# Fitting a nanobody to a phage transglycosylase

The surface this nanobody covered had two parts. One was helical, with greasy side chains set among charged ones, and the other was made of strands and loops from the front half of the chain. Both belonged to a phage transglycosylase from Clostridium perfringens, possibly just one domain of it.

Target sequence: MKVNCDECKKDFEMEVKVEKINTDVERTYFICPNCSKEYTSVLTNERIRNEQTLMRKYVKEFENTDSIGRKLLLSKKIKNLSEKIAKDIAWLKEKNNY

Starting nanobody: EVQLVESGGGLVQPGGSLTLSCAASGSGVNFFYEAWYRQAPGKKRELVAGIIGRIAEIYMDSVKGRFTISRDNAKNSVYLQMNSLRAEDTAVYYCTALQDLFDIPIFLYYWGQGTLVTVSS

Predicted complex (target, then binder):
């Protein structure tokens, strides 16, 4: 995936990296290779990572089913889980001053 | 950085129409779930409309038949057409998107800063 750097205005291929901030919190980020600016994409803890694993299961099932009824059911699950993950991410970001 | 930018909000009379737009920065960004949420003063944020996998559209009951979500793949943009607007539709509307990072077991969630819609005489 290509992104544009806000600092140096050059396009680059995004390469995602992960580091531990503490025993539970991980930071997912990438770095502009031209000017070394860091971009924090998300902070996660164990609860968020479990929610994201469940989301991947729902997305995969959504893509692999031909049933319109199953797709509609999964759409509700994906929407509800997305709202939960978004709340949990926002809380974690604020708590860690990101 | 990927950012979502909303536009199209404003003041409109009851029964009027507005089209909200949401553009994503960056190239090659694919979203699996895109949605509009709204928040009125003193109320919880609520889903208005969403589109999942470009196929499934979801609407809250009070906007069905009045609002339509759509996307333009070429512009990587999402729209909310709002018709027959009512005073209770007054809120800040937020564009949201879910990106799947296929190589890494992580989803990225994006929120715009919001655009104000006011429905008043």
């Amino acid at each position: 995936m290509k992104v544009n750097c806000d600092e140096c205005k050059k396009d680059f291929e995004m390469e995602v990296k992960v580091e531990k901030i503490n025993t539970d919190v991980e930071r997912t980020y990438f770095i502009c290779p031209n000017c070394s600016k860091e971009y924090t994409s998300v902070l996660t803890n164990e609860r968020i990572r479990n929610e994201q694993t469940l989301m991947r299961k729902y997305v995969k099932e959504f893509e692999n089913t031909d049933s319109i009824g199953r797709k509609l059911l999964l759409s509700k699950k994906i929407k509800n889980l997305s709202e939960k993950i978004a709340k949990d991410i926002a809380w974690l970001k604020e708590k860690n001053n990101y | 950085e990927v950012q979502l930018v909303e536009s199209g909000g404003g003041l409109v009379q009851p029964g009027g129409s507005l089209t909200l737009s949401c553009a994503a920065s960056g190239s090659g960004v694919n979203f699996f779930y895109e949605a509009w949420y709204r928040q009125a003063p003193g109320k919880k944020r609520e889903l208005v409309a969403g589109i999942i996998g470009r196929i499934a559209e979801i609407y809250m009951d009070s906007v069905k038949g009045r609002f339509t979500i759509s996307r333009d793949n070429a512009k990587n943009s999402v729209y909310l057409q709002m018709n027959s607007l009512r005073a209770e539709d007054t809120a800040v509307y937020y564009c949201t998107a879910l990106q799947d990072l296929f190589d890494i077991p992580i989803f990225l969630y994006y929120w715009g800063q919001g655009t104000l819609v006011t429905v008043s005489s």

Every structure and binding effect described here was predicted by computer, not measured. Each step made one or two swaps in the baseline, meaning the best design so far. Residues are numbered sequentially along each chain, not by an antibody scheme, and CDR1 to CDR3 are the binder's variable loops.

## Step 1: L108M

Set against the baseline, L108M was predicted to be far worse. The CDR3 leucine had rested on the target's S41 and V42, and the variant could not be placed reliably. Methionine is also greasy, but its longer, unbranched shape may have fitted less snugly.

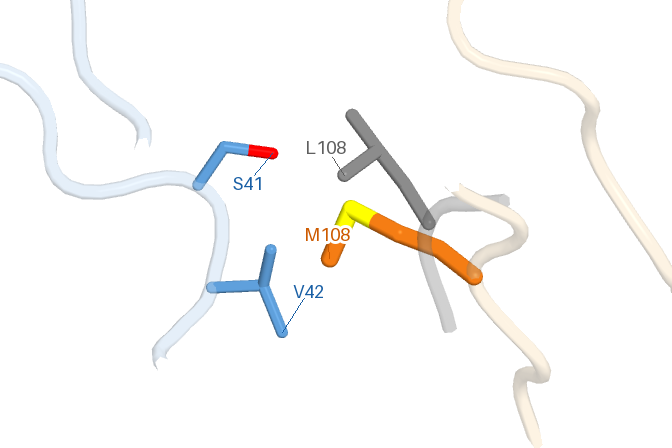
L108M, with the old side chain gray, the new one orange and target residues S41 and V42 blue. The close-ups each come from a single predicted structure, whose polar contacts are dashed; the text counts only contacts that most of the models share.

## Step 2: I106L

In the model, I106L appeared to leave the nanobody much worse at binding. This CDR3 isoleucine had leaned on T28, in a target strand. Leucine only moves a branch point, yet no dependable complex emerged to show why that mattered here.

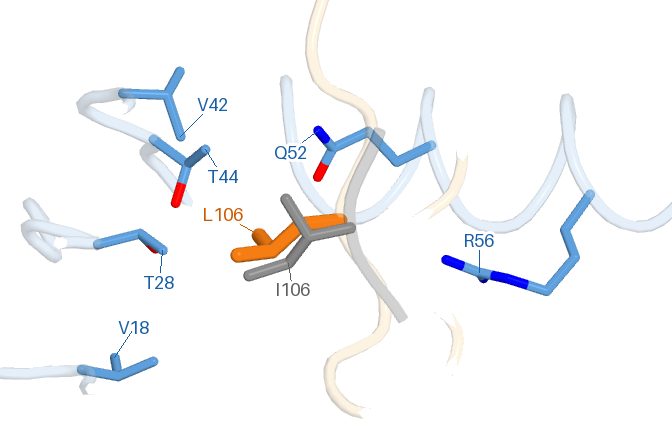
I106L among target residues including T28, V42 and Q52.

## Step 3: G26R

If tested, G26R would be expected to come out about level with the baseline. The CDR1 glycine had no lasting partner, whereas arginine reached the target's V3 and N4 and hydrogen-bonded to the N4 backbone. The cost of pinning down a flexible side chain may have cancelled the gain. Glycine stayed.

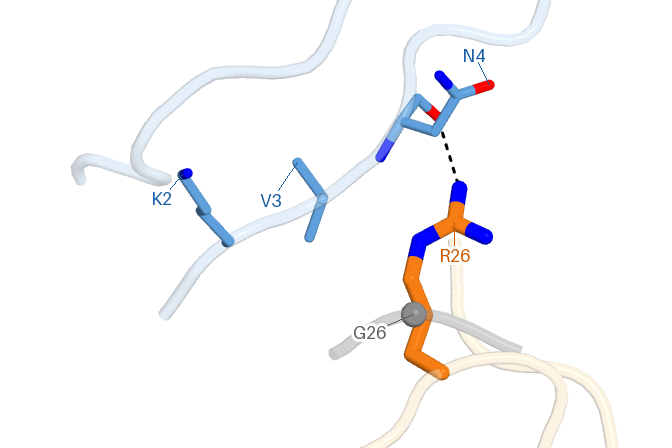
G26R beside target residues K2, V3 and N4.

## Step 4: F32L

The F32L variant showed sharply reduced predicted binding. In CDR1, phenylalanine had lain across the target's helical residues V59, F62, E63 and I78. With leucine, the binder's placement became uncertain, perhaps because the smaller side chain could not span that patch.

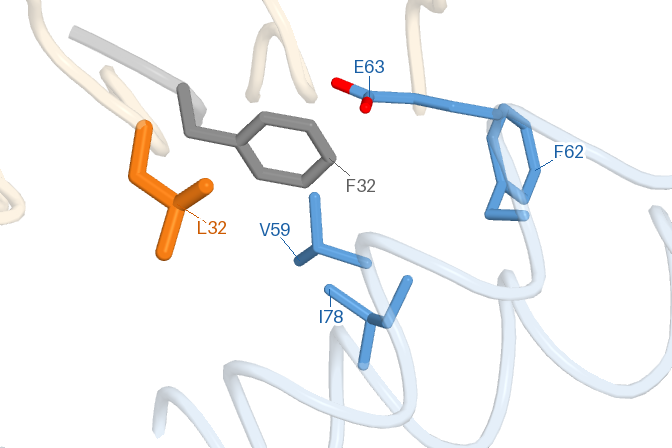
F32L with target residues V59, F62, E63 and I78.

## Step 5: V29M and G53E

Introducing V29M and G53E greatly decreased the computed affinity. The CDR1 valine had touched the target's M1, and the CDR2 glycine had grazed its F62. Glutamate may have crowded that ring, but without a trustworthy pose or separate variants, neither swap could be blamed.

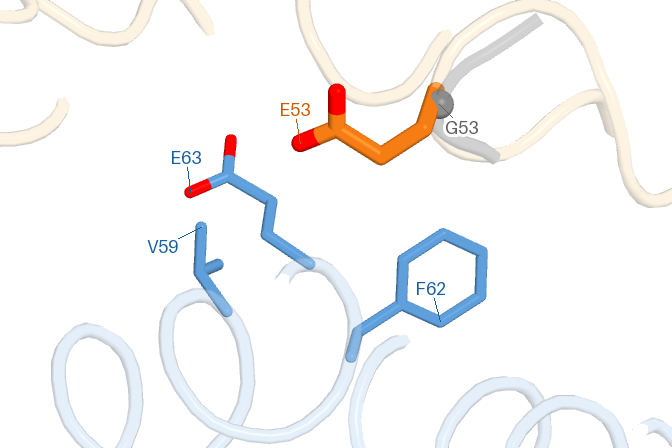
G53E laid onto the earlier pose, near target residues V59, F62 and E63.

## Step 6: A56V

A56V made the nanobody bind far better, by prediction. The CDR2 alanine had met the target's F62, and valine kept that contact while reaching K71. Elsewhere, the binder's Q99 let go of the target's M1. A little extra hydrocarbon probably covered the F62 ring more fully. A56V joined the baseline.

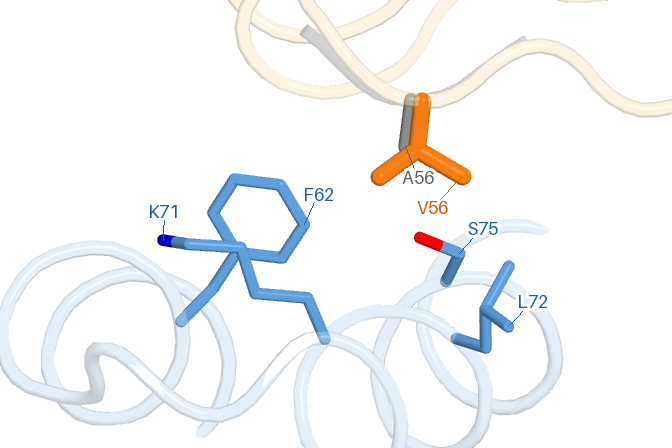
A56V with target residues F62, K71, L72 and S75.

## Step 7: F107Y

Compared with the new baseline, F107Y came out far worse in the model. The CDR3 phenylalanine had nestled against the target's Q52, M55, R56 and V59, with a backbone hydrogen bond to Q52. Tyrosine gave no convincing complex, possibly because its hydroxyl lacked room or a polar partner.

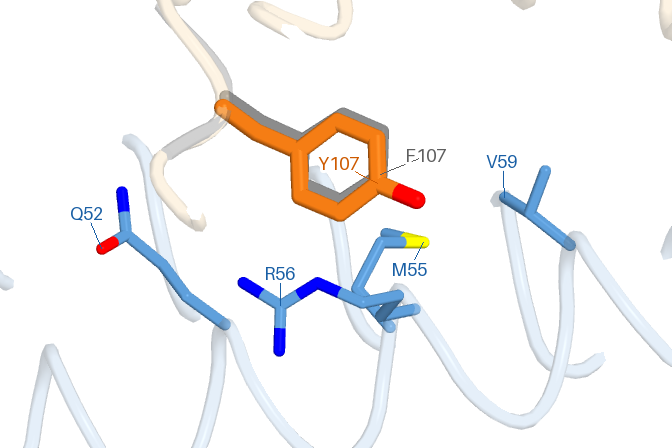
F107Y with target residues Q52, M55, R56 and V59.

## Step 8: S27W

As modelled, S27W seemed to leave the nanobody better at binding. The CDR1 serine had only brushed the target's M1 and K2, while tryptophan settled on its strand residues V3, F30 and Y39, a plausible home for a broad ring. The binder's L101 and I106 also picked up the target's M14 and Q52, respectively. S27W was carried forward.

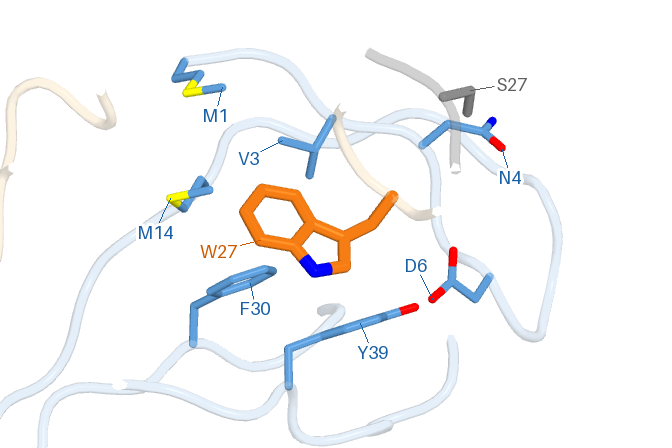
S27W, with the old binder laid onto the new pose, near target residues including V3, F30 and Y39.

## Step 9: D103M

In a test, D103M would be expected to fall far behind the baseline. The CDR3 aspartate had skimmed the target's M14 and V16, and methionine merely skimmed M14 and R56. The binder's W27 also lost the target's Y39. These modest changes did not fully explain so large a drop.

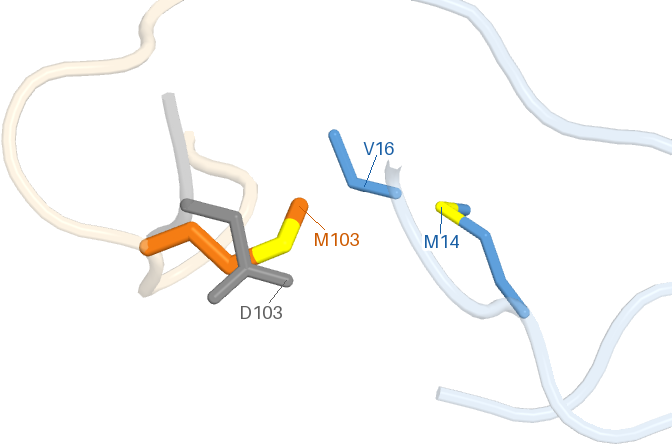
D103M beside target residues M14 and V16.

## Step 10: I104T and I106L

The variant with I104T and I106L showed improved predicted binding. Isoleucine 104 had hardly reached the target's V16 and T28, whereas threonine sat against V16 and made a backbone hydrogen bond to the target's R56. Position 106 traded the target's Q52 for T28, and the binder's F102 gained the target's M1.

Both swaps entered the baseline. I106L alone had fared badly in step 2, so its effect apparently depended on context, whether the nearby threonine or the swaps adopted in between.

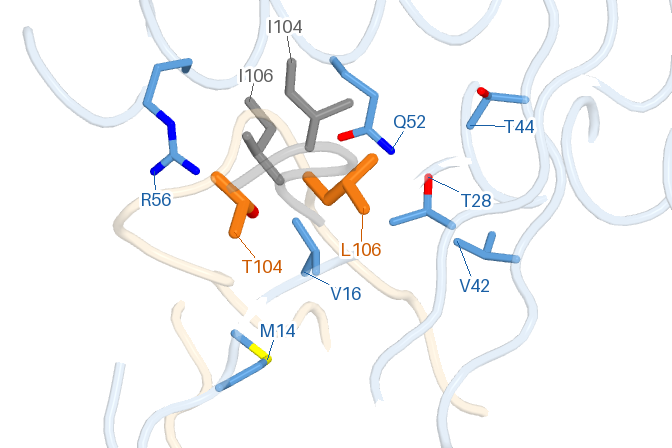
I104T and I106L among target residues including V16, T28, Q52 and R56.

## Step 11: L106R and Y109E

Putting L106R and Y109E into CDR3 cut the modelled affinity steeply. Leucine had lain against the target's T28 and tyrosine against its A86, and the variant had no reliable pose. Burying a charge at either spot could be costly, though the two effects were not separated.

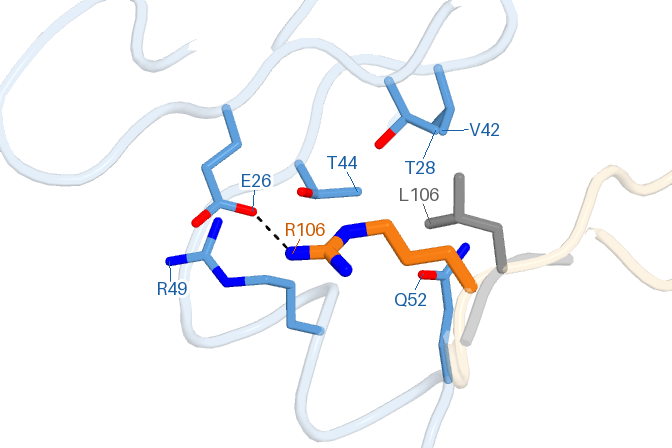
L106R among target residues including E26, T28 and R49.

## Step 12: T104N and L106D

The prediction for T104N with L106D was much weaker binding. Asparagine kept the backbone bond to the target's R56 but lost V16. Aspartate hydrogen-bonded to the target's T28, where leucine had rested, and touched V42 and Q52. Meanwhile, the binder's W27 lost its links to the target's N4 and D6. The new bond probably could not repay these losses and the cost of stripping water from a charge.

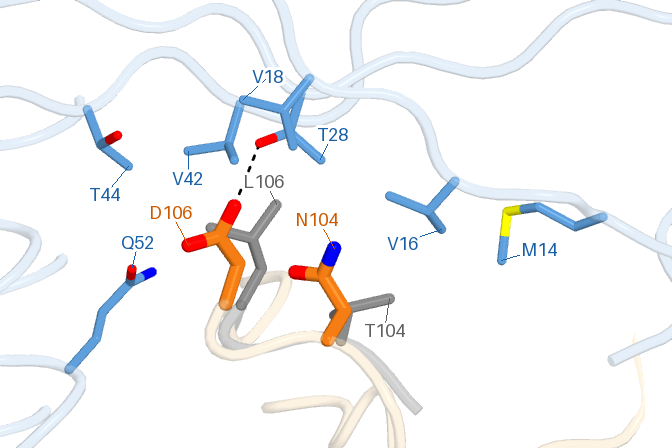
T104N and L106D among target residues including V16, T28, V42 and Q52.

## Step 13: T104D and L108G

Next to the baseline, T104D with L108G was computed to be far worse. Threonine had engaged the target's V16 and R56, and leucine its T40 and V42. The variant could not be positioned with confidence. A charge beside V16, the missing leucine side chain or both may have been responsible.

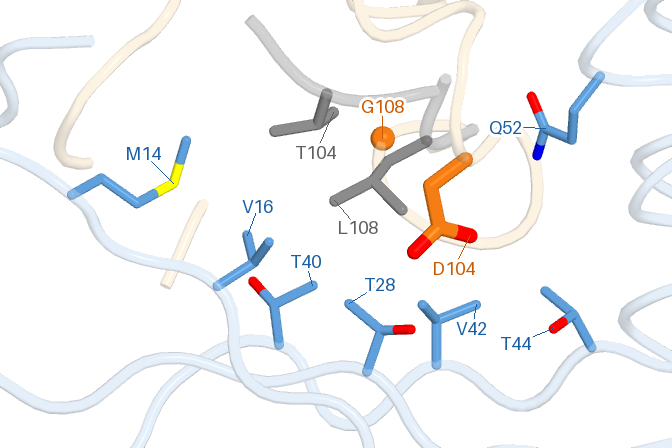
T104D and L108G laid onto the earlier pose, near target residues including V16, T40 and V42.

## Step 14: I52S and V56E

In the model, I52S and V56E appeared to leave binding much poorer. The CDR2 isoleucine had covered the target's F62 and S75, but serine scarcely reached F62. Position 56 gave up that ring for a salt bridge to the target's K71. The binder shifted, rearranging its Y33 contacts and pulling its F32 off the target's I78. An exposed charge pair was probably a poor trade for hydrophobic cover.

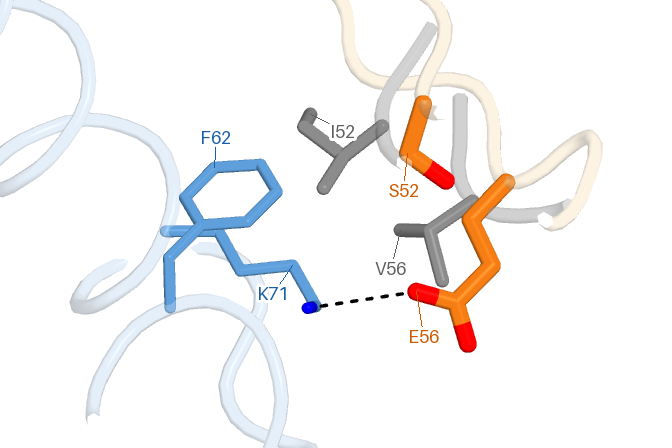
I52S and V56E, with the old binder laid onto the new pose, beside target residues F62 and K71.

## Step 15: W27S and Y109F

If tested, W27S with Y109F would be expected to trail the baseline by a wide margin. Serine lost tryptophan's hold on the target's V3, F30 and Y39, along with the backbone bonds to N4 and D6. Phenylalanine kept tyrosine's contact with the target's A86. Together with step 8, this pointed toward W27S, though Y109F may have contributed.

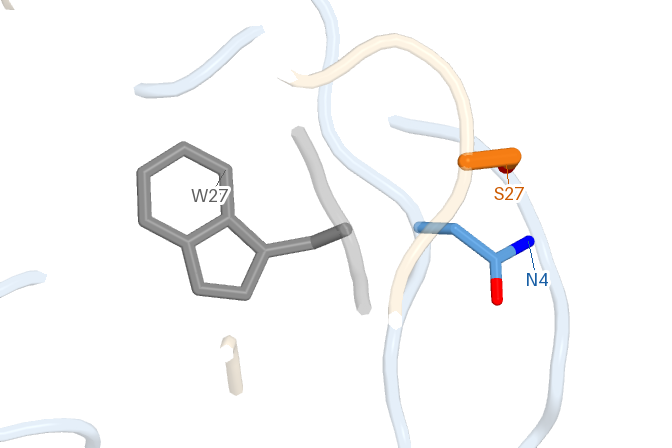
W27S, with the old binder laid onto the new pose, beside target residue N4.

## Step 16: F32G and I52F

F32G with I52F made the nanobody bind far worse, by prediction. Glycine abandoned the target's V59, F62, E63 and I78. The new ring at 52 kept the target's F62 and exchanged S75 for V59 and I78, while the binder's Y33 and I58 lost the target's S82 and K79, respectively. A ring supplied from CDR2 apparently could not replace the one from CDR1.

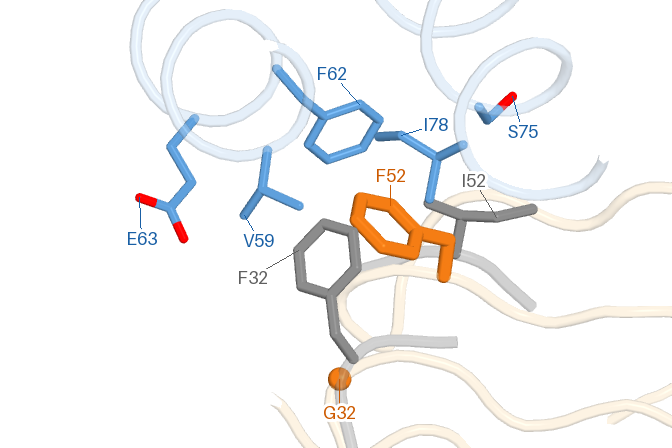
F32G and I52F with target residues V59, F62, E63, S75 and I78.

## What this target wants from a binder

The top-ranked variant came from step 10 and carried S27W, A56V, I104T and I106L. It was predicted to bind far better than the start, with a confidently modelled interface.

Final nanobody: EVQLVESGGGLVQPGGSLTLSCAASGWGVNFFYEAWYRQAPGKKRELVAGIIGRIVEIYMDSVKGRFTISRDNAKNSVYLQMNSLRAEDTAVYYCTALQDLFDTPLFLYYWGQGTLVTVSS

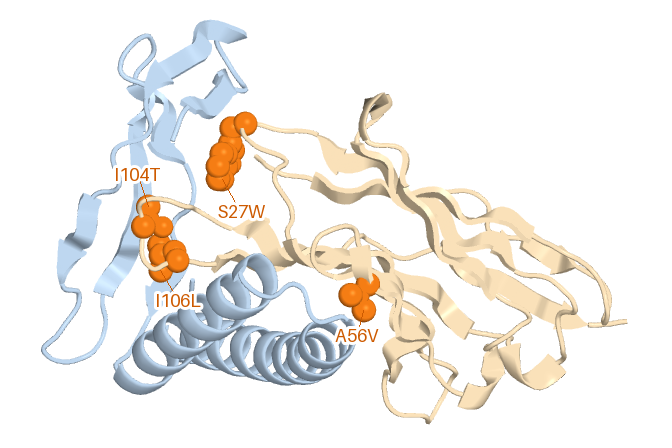
The final complex, with the target pale blue, the binder pale orange and side chains that differ from the start as orange spheres.

On the helices, the predictions favored hydrophobic cover around the target's M55, V59 and F62. That meant phenylalanines at binder positions 32 and 107, valine at 56 and probably isoleucine at 52. The binder's Y33, Y37, L47 and I58 met the target's K79, S82 and E83, but were never varied.

On the strands, they favored tryptophan at binder position 27, over the target's V3, F30 and Y39, and leucine at 108, against its V42. The binder's T104 and L106 were supported only as a pair, and aspartate beat methionine at 103.

They disfavored shrinking the binder's F32, adding a hydroxyl to its F107 and, on the evidence of paired swaps only, replacing its greasy contacts with charges. A new hydrogen bond or salt bridge was no guarantee of a gain, and close-fitting nonpolar side chains were the better bet for predicted affinity.